Designing an antibody Fv against a START-like domain protein

The target is a START-like domain-containing protein from Bacteroidota.

Target sequence (residues unprefixed): MRSKYELEYTLNCSPKVLFSRLSTPEGLCEWFADNVIVEGDVFTFHWSKSESKARLITLRENKLVRFEWLDSEEPSTNYFEFRINIEELSGSLALIISDFAEAEEKEDAIFLWDSQISDLKRLLGM

Starting Fv (heavy chain H: and light chain L:, each numbered sequentially): VH: QVQLQQSGPRLVRPSQTLSLTCAISGDSVSNTADDWSWIRQSPSRGLEWLGRTHYKSLWFNDYAVSVKSRITVNPDTSRNQFTLQLNSVTPEDTALYYCAREVDSPRSYSFYFDYWGQGTLVTVSS VL: QSALTQPASVSGSPGQSITISCTGTSSKVKIRKFVSWYQQHPDKAPKVLLYEVSKRASGVSSRFSGSKSGNTASLTISGLQAEDQADYHCSSLLPNHNLVFGGGTKLTVL

Backbone model:
Amino acid sequence: MRSKYELEYTLNCSPKVLFSRLSTPEGLCEWFADNVIVEGDVFTFHWSKSESKARLITLRENKLVRFEWLDSEEPSTNYFEFRINIEELSGSLALIISDFAEAEEKEDAIFLWDSQISDLKRLLGM
Amino acid sequence: QVQLQQSGPRLVRPSQTLSLTCAISGDSVSNTADDWSWIRQSPSRGLEWLGRTHYKSLWFNDYAVSVKSRITVNPDTSRNQFTLQLNSVTPEDTALYYCAREVDSPRSYSFYFDYWGQGTLVTVSS
Amino acid sequence: QSALTQPASVSGSPGQSITISCTGTSSKVKIRKFVSWYQQHPDKAPKVLLYEVSKRASGVSSRFSGSKSGNTASLTISGLQAEDQADYHCSSLLPNHNLVFGGGTKLTVL
């Protein structure tokens, strides 16, 4: 049974800079995948031995990007989402990631997100 | 056919810098799909990953904690090679050194070394 | 020593099955799905056998299989053959873009 989980990462950048890295093939190629090809609303993410296709289903400028993986039989539990949150009092920027995983795979999924976000942080000068 | 050809001196004096080169054919050092690593092997320590370089939008370097203060891995795109520099060597750095290509496909959990150089035995002694 | 523990040696007779373990500690190394296994004959570079715990690399015999339970990954060689006599190494990713190898296991075919 897949369940939803959320991760939060504090970043030091503007929402516009972050959003371009979350929502465009050029930006996602810098940290998330080795190559990204877009046909219509479908993104194909390439890694050295694999590829995965996702449909961009929600795009709210500087706020939210949601992708639905196309290779799942259960699309309602097979999306991932980036959300940009600015804490009103402090002005701190957070990247919030929503994803799904089986209970026994959740720690591995978090390990992978931590690794990929570490690359994003280095790209942003952090 | 990917091939990795190593070169460099086999004898280095204590306190000097160990320098090795790995020339790549059949692939590019700047291929975003691949990471390029140095690994060493000794009877007392077995196989030891030392560090890597890879290109995605920047050159990212990662180094093992045990050598992080002394190691540099440098790509050279014009010669399609990458180098290891290990500063301030001691006899404990005597080992068989390998370069290797690393497959990195996080969404499919694929992380392994598929092509290796021939190995270079480096002795550190006076 | 290494943060991944392997037995120093194992042995088996032709036709038998043997298993080599690779165990991490919960304090420094937690083994996840990112385990790979390498075979190394004398005077040769290592050659990848398995990745993602149990997936075989191209050209690797189905006699090689892998599994993971808790903090231990295992390599099993069935139908043991003389050419399987070699050193075997496990590896695992670590946090912060690092990785580690086990100490290695010498397999002797009797």
């Amino acid at each position: 049974m897949r369940s939803k989980y959320e991760l939060e990462y504090t970043l030091n950048c503007s929402p516009k800079v972050l959003f371009s890295r979350l929502s465009t093939p050029e930006g996602l190629c810098e940290w998330f995948a080795d190559n990204v090809i877009v046909e219509g609303d479908v993104f194909t993410f390439h890694w050295s031995k694999s590829e995965s296709k996702a449909r961009l289903i929600t795009l709210r400028e500087n706020k939210l990007v949601r992708f639905e993986w196309l290779d799942s039989e259960e699309p309602s539990t097979n999306y991932f989402e980036f959300r940009i949150n600015i804490e009103e009092l402090s002005g701190s920027l957070a990247l919030i990631i929503s994803d799904f995983a089986e209970a026994e795979e959740k720690e591995d999924a978090i390990f992978l997100w931590d690794s990929q976000i570490s690359d994003l942080k280095r790209l942003l000068g952090m | 056919q990917v091939q990795l050809q190593q070169s460099g001196p086999r004898l280095v004096r204590p306190s000097q810098t160990l320098s090795l080169t790995c020339a790549i054919s059949g692939d590019s050092v700047s291929n975003t799909a691949d990471d390029w690593s140095w690994i060493r092997q000794s009877p007392s320590r077995g196989l030891e990953w030392l560090g890597r370089t890879h290109y995605k939008s920047l050159w990212f370097n990662d180094y093992a904690v045990s050598v992080k203060s002394r190691i540099t891995v440098n790509p050279d795109t014009s010669r399609n090679q990458f180098t290891l520099q290990l500063n301030s060597v001691t006899p404990e750095d005597t080992a068989l050194y390998y370069c290797a290509r690393e497959v990195d496909s996080p969404r499919s959990y694929s992380f392994y070394f598929d092509y290796w150089g021939q190995g270079t035995l480096v002795t550190v002694s006076s | 020593q290494s943060a991944l523990t392997q037995p120093a040696s194992v042995s088996g007779s032709p036709g038998q099955s043997i298993t080599i373990s690779c165990t991490g500690t919960s304090s420094k190394v937690k083994i996840r799905k990112f385990v790979s296994w390498y075979q190394q004959h004398p005077d040769k570079a290592p050659k990848v056998l398995l990745y993602e715990v149990s997936k075989r690399a191209s050209g690797v015999s189905s006699r090689f299989s892998g599994s993971k339970s808790g903090n231990t990954a295992s390599l099993t060689i069935s139908g043991l053959q003389a050419e399987d006599q070699a050193d075997y190494h496990c590896s695992s990713l670590l946090p912060n873009h690092n990785l580690v190898f086990g100490g290695g296991t010498k397999l002797t075919v009797l």

All structures and binding changes here are computed predictions, not measurements.

1. Q: What do H:p.Val103Ile, H:p.Ser105Asp and H:p.Pro106Tyr in CDR-H3 do alongside L:p.Leu93Phe in CDR-L3?
A: The design ranks better and becomes the baseline. H:Tyr106 lies against target Leu112, Ser115 and Gln116, whereas proline met Trp47. H:Asp105 trades a hydrogen bond to the Ser48 backbone for bonds to Ser50. H:Ile103 reaches Ser48 as well as Lys49, and L:Phe93 keeps leucine's contact with Phe111. Fuller coverage of helix and loop may explain the gain, but no substitution is isolated.

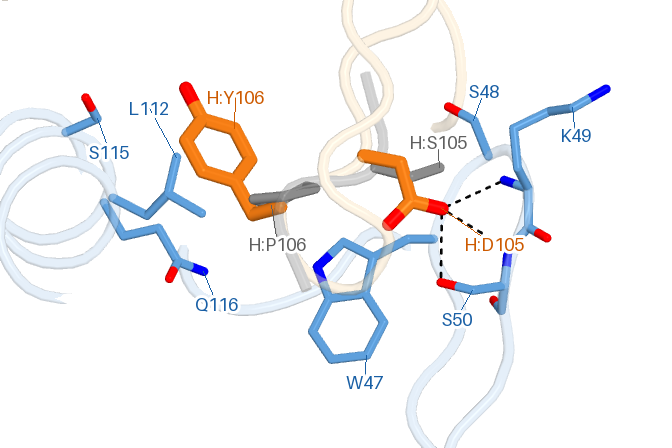
H:p.Ser105Asp and H:p.Pro106Tyr, old side chains gray and new orange, with target Lys49, Ser50, Leu112 and Gln116 in blue. Throughout, dashed lines are the polar contacts of just the one model drawn; the text counts only contacts that most of the models share.

2. Q: What follows from H:p.Asp105Ser, H:p.Tyr106Pro, L:p.Phe93Leu and L:p.His97Gln?
A: Predicted binding is much weaker. The heavy-chain reversions give up the Ser50 bonds and tyrosine's helix packing. In CDR-L3, L:His97 hydrogen-bonds to target Ser118, Asp119 and the Ser115 backbone; glutamine loses the first two, though it reaches Arg122.

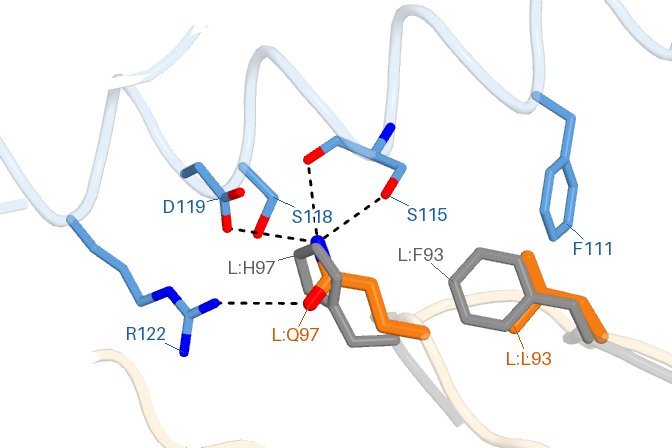
L:p.His97Gln and L:p.Phe93Leu with target Phe111, Ser115, Ser118, Asp119 and Arg122.

3. Q: How do H:p.Ala33Asn, H:p.Arg107Tyr, L:p.Lys30Tyr and L:p.Phe34Arg fare?
A: They rank far worse, and the complex cannot be modelled reliably. In the baseline, H:Arg107 and L:Lys30 form salt bridges with target Asp71 and Glu107, which tyrosines cannot reproduce. Arginine may also suit the Phe111 and Leu112 patch less well than L:Phe34 does.

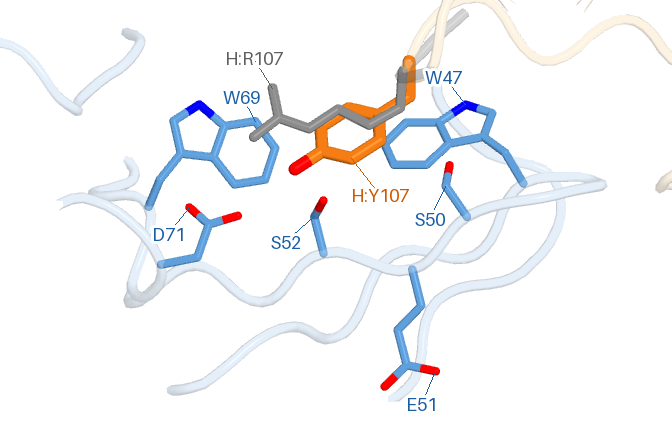
H:p.Arg107Tyr laid onto the baseline pose, with target Trp47, Ser52, Trp69 and Asp71.

4. Q: What about H:p.Phe60Ile, H:p.Asp104Ala, H:p.Asp105Tyr and H:p.Tyr106Arg?
A: This variant is predicted to bind far more weakly, and its placement is uncertain. Possible costs include losing H:Asp105's loop hydrogen bonds and the aromatic packing of H:Tyr106.

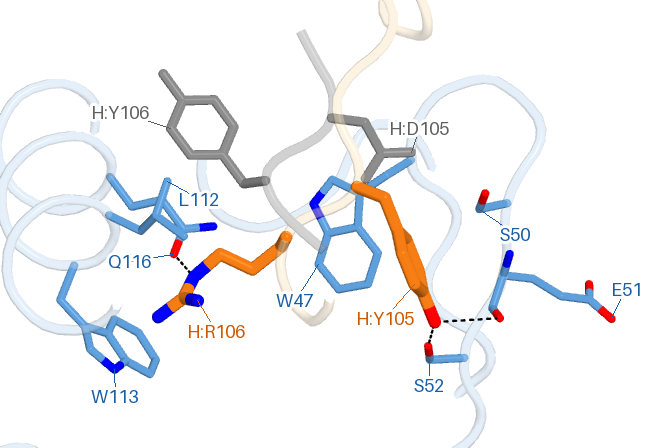
H:p.Tyr106Arg and H:p.Asp105Tyr with target Trp47, Ser50, Leu112 and Gln116.

5. Q: Where do H:p.Thr32Val, H:p.Tyr106Phe, L:p.Phe93Asn and L:p.His97Gln leave the design?
A: It ranks much worse. H:Phe106 nestles among target Phe32, Trp47, Leu112, Trp113 and Gln116, but L:Gln97 makes none of histidine's hydrogen bonds. Valine cannot keep H:Thr32's bond to the Asp34 backbone, and L:Asn93 offers Phe111 a polar neighbour. These losses may outweigh any new packing.

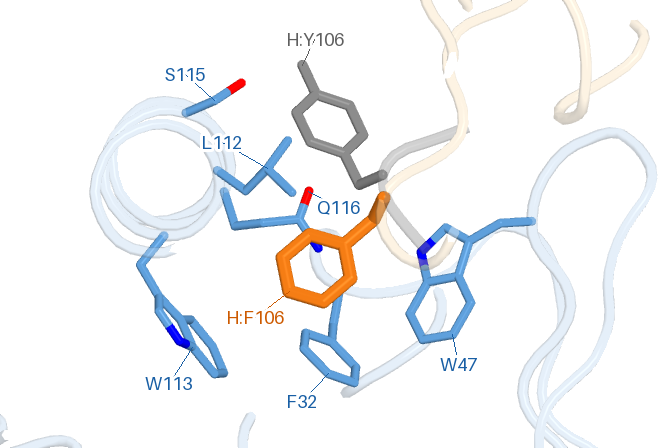
H:p.Tyr106Phe with target Phe32, Trp47, Leu112 and Trp113.

6. Q: What is the effect of H:p.Tyr106Pro, L:p.Lys33Arg, L:p.Asn96Gly and L:p.His97Asn?
A: Predicted binding is weaker. H:Pro106 touches target Trp47 and Leu112 but misses Ser115 and Gln116, while L:Asn97 bonds only to Ser115. L:Arg33 preserves the Glu105 salt bridge and L:96 has no lasting contact either way, so reduced helix contact is the likelier cause.

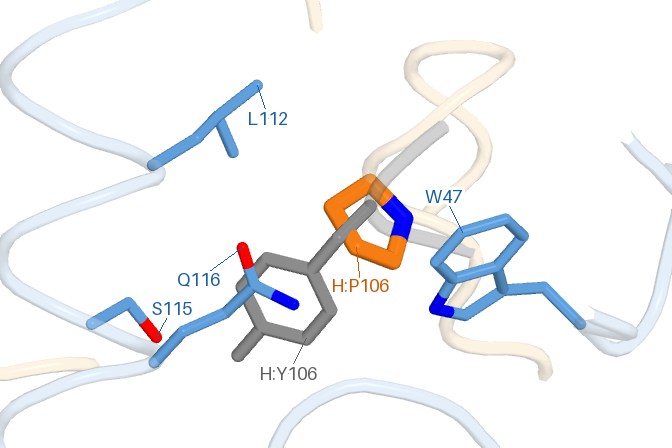
H:p.Tyr106Pro with target Trp47, Leu112, Ser115 and Gln116.

7. Q: How does the baseline respond to H:p.Phe60Gln, H:p.Tyr106Leu, L:p.Arg32Gly and L:p.Leu94Ile?
A: The variant ranks far worse, with no dependable binding geometry. Glycine removes the CDR-L1 side chain that pairs with target Glu107 and Asp108, and both heavy-chain substitutions take aromatic rings off the helix. Any of these could contribute.

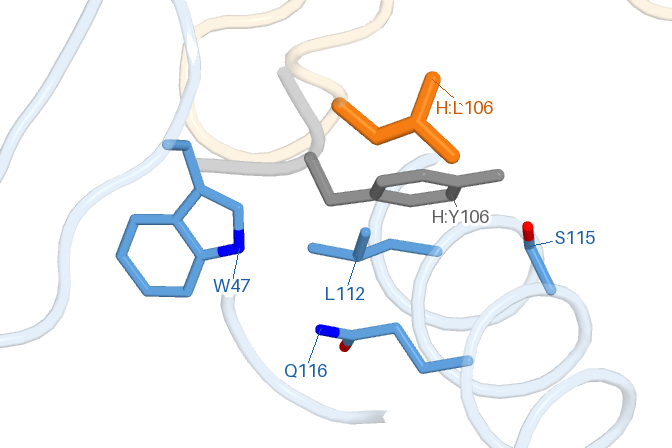
H:p.Tyr106Leu with target Trp47, Leu112, Ser115 and Gln116.

8. Q: What happens with H:p.Phe60Leu, H:p.Ile103Val, H:p.Asp105Ser and H:p.Tyr106Pro?
A: The design is predicted to bind more weakly. In CDR-H2, H:Leu60 keeps phenylalanine's contacts with target Asp119 and Arg122. Suspicion therefore falls on the reverted CDR-H3, which loses its Ser50 bonds and tyrosine's helix contacts.

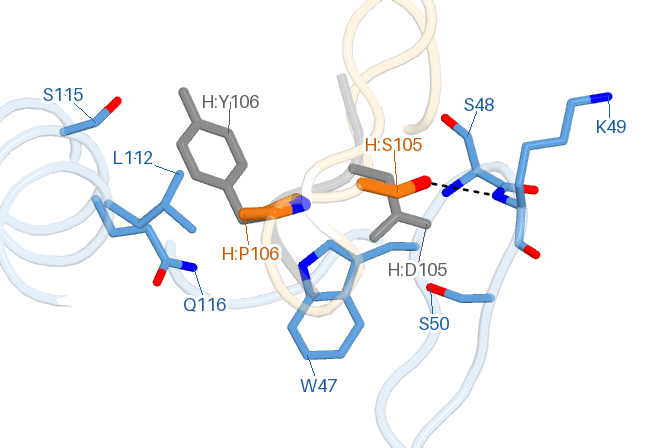
H:p.Asp105Ser and H:p.Tyr106Pro with target Trp47, Lys49, Ser50 and Leu112.

9. Q: How do H:p.Phe60Leu, H:p.Asp104Asn, L:p.Leu94Gln and L:p.His97Asn compare?
A: The ranking is about level, and the step 1 baseline stays. H:Leu60 again keeps its packing, while H:104 and L:94 only graze the target before and after. L:Asn97 loses Ser118 but bonds to Ser115 and Asp119, which may be enough.

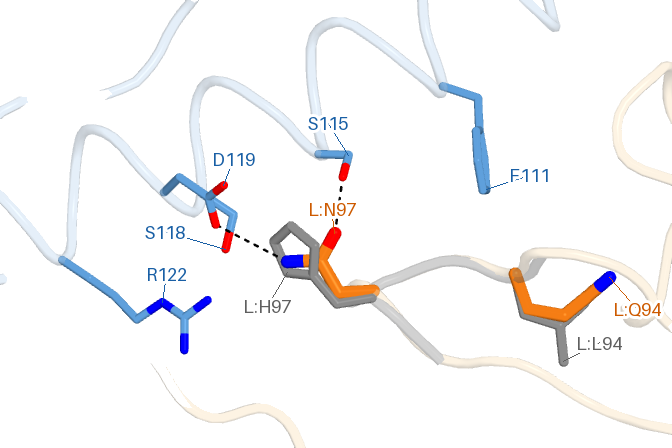
L:p.His97Asn and L:p.Leu94Gln with target Phe111, Ser115, Ser118 and Asp119.

10. Q: What comes of H:p.Thr32Asp, H:p.Phe60Ile, H:p.Asp105Ser and L:p.Phe93Asn?
A: Predicted binding is far weaker, and no trustworthy pose emerges. Judging from the baseline, H:Asp32 could repel target Asp34, H:Ser105 could forfeit the Ser50 bonds, and L:Asn93 would cover Phe111 less well.

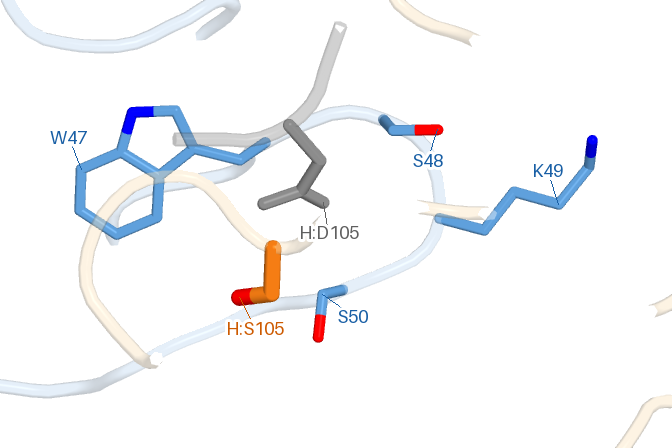
H:p.Asp105Ser with target Trp47, Ser48, Lys49 and Ser50.

11. Q: What about H:p.His54Arg, H:p.Asp104Arg and L:p.Asn96Gly?
A: This design is predicted to bind more tightly and becomes the baseline. In CDR-H2, where histidine had no stable contact, H:Arg54 forms a salt bridge with target Asp119, despite the nearby positive charge of Arg122. H:104 still only brushes Ser48 and L:96 remains unengaged, so the bridge is a plausible but unproven cause.

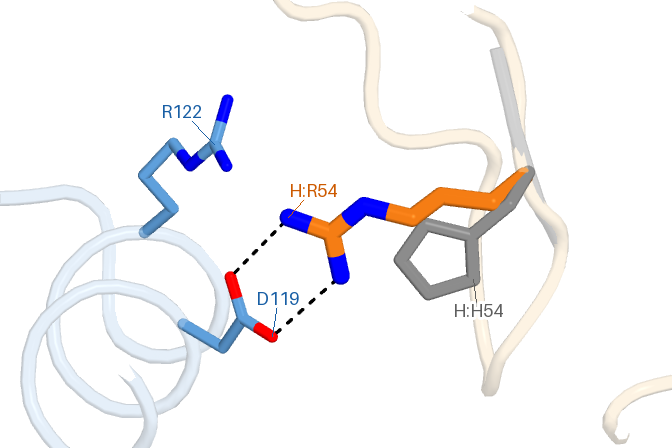
H:p.His54Arg with target Asp119 and Arg122.

12. Q: How do H:p.Tyr109Lys, H:p.Ser110Ala, L:p.Leu94Gln and L:p.Leu99Met fare?
A: Predicted binding is stronger, and all four join the baseline. H:Lys109 rests on target Leu112 as tyrosine did, and the other positions have little or no contact. Elsewhere, H:Arg107 gains packing against Ser52 while L:Arg32 loses its Asp108 salt bridge. The contacts do not clearly explain the gain.

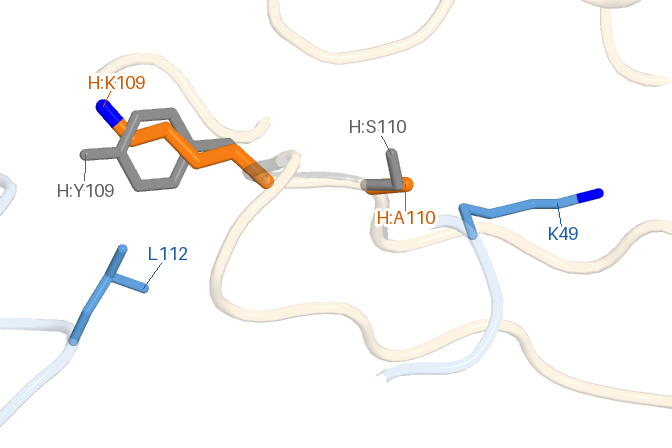
H:p.Tyr109Lys and H:p.Ser110Ala with target Lys49 and Leu112.

13. Q: What do H:p.Arg104Tyr, H:p.Tyr106Asn, H:p.Arg107Val and L:p.His97Gln do?
A: Together they rank much worse. H:Val107 keeps target Trp47 but loses arginine's contacts with Ser52, Trp69 and Asp71, and L:Gln97 has no steady partner. New hydrogen bonds from H:Asn106 to Gln116 and from the H:Tyr104 backbone to Ser48 apparently cannot compensate.

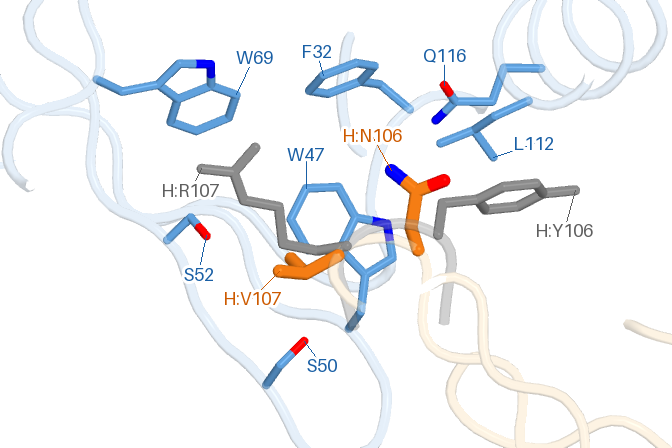
H:p.Tyr106Asn and H:p.Arg107Val with target Trp47, Ser52, Trp69 and Gln116.

14. Q: What results from H:p.Ala33Thr, H:p.Asn61Glu and H:p.Ser108Asn?
A: Predicted binding is essentially unchanged, so none is kept. H:Thr33 adds contact with target Asp34, and H:108 stays peripheral. H:61 bonds to Arg122 through its own backbone, which may explain why a different side chain is tolerated.

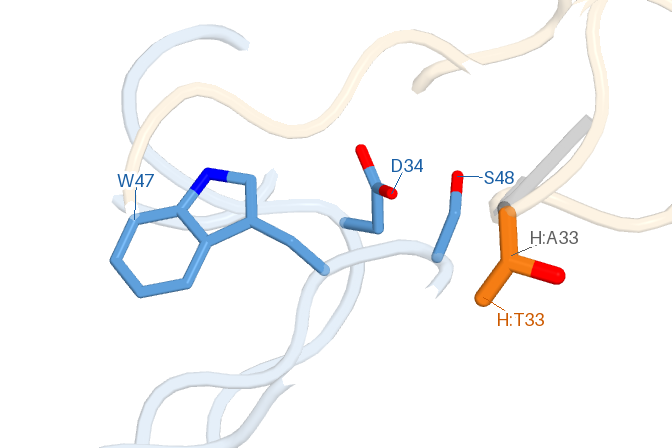
H:p.Ala33Thr with target Asp34, Trp47 and Ser48.

The best design combines steps 1, 11 and 12. It ranks far better than the start, and its interface is predicted with confidence.

Final sequence: VH: QVQLQQSGPRLVRPSQTLSLTCAISGDSVSNTADDWSWIRQSPSRGLEWLGRTRYKSLWFNDYAVSVKSRITVNPDTSRNQFTLQLNSVTPEDTALYYCAREIRDYRSKAFYFDYWGQGTLVTVSS VL: QSALTQPASVSGSPGQSITISCTGTSSKVKIRKFVSWYQQHPDKAPKVLLYEVSKRASGVSSRFSGSKSGNTASLTISGLQAEDQADYHCSSFQPGHNMVFGGGTKLTVL

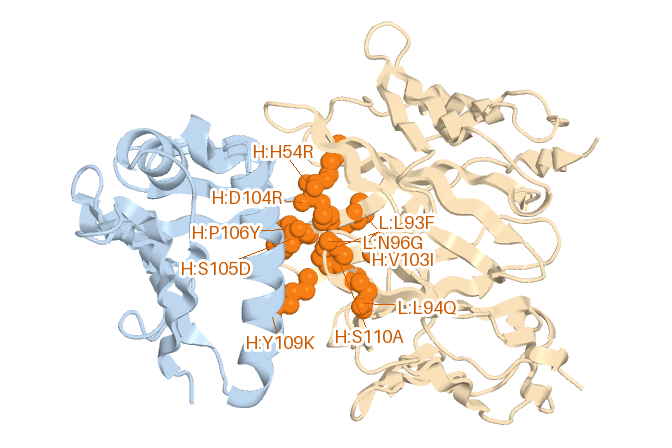
The final complex, with the target pale blue, the binder pale orange and side chains that differ from the start as orange spheres.

The predictions favor a CDR-H3 that spans the target's loop and helix: H:Asp105 hydrogen-bonding to Ser50, aromatic H:Tyr106 against Leu112, Ser115 and Gln116, and long, positive H:Arg107 reaching across Trp47 and Trp69 to Asp71. Along the helix, they favor basic CDR-L1 residues near Glu105, Glu107 and Asp108, aromatic L:Phe34 and L:Phe93 on Phe111, and H:Arg54 beside Asp119. Histidine or asparagine can serve at L:97, and phenylalanine or leucine at H:60.

They argue against replacing H:Asp105, H:Tyr106, H:Arg107 or L:Phe93, removing CDR-L1's positive charges, and using glutamine at L:97 or isoleucine or glutamine at H:60. Because every step bundles substitutions, each single-position preference remains an inference.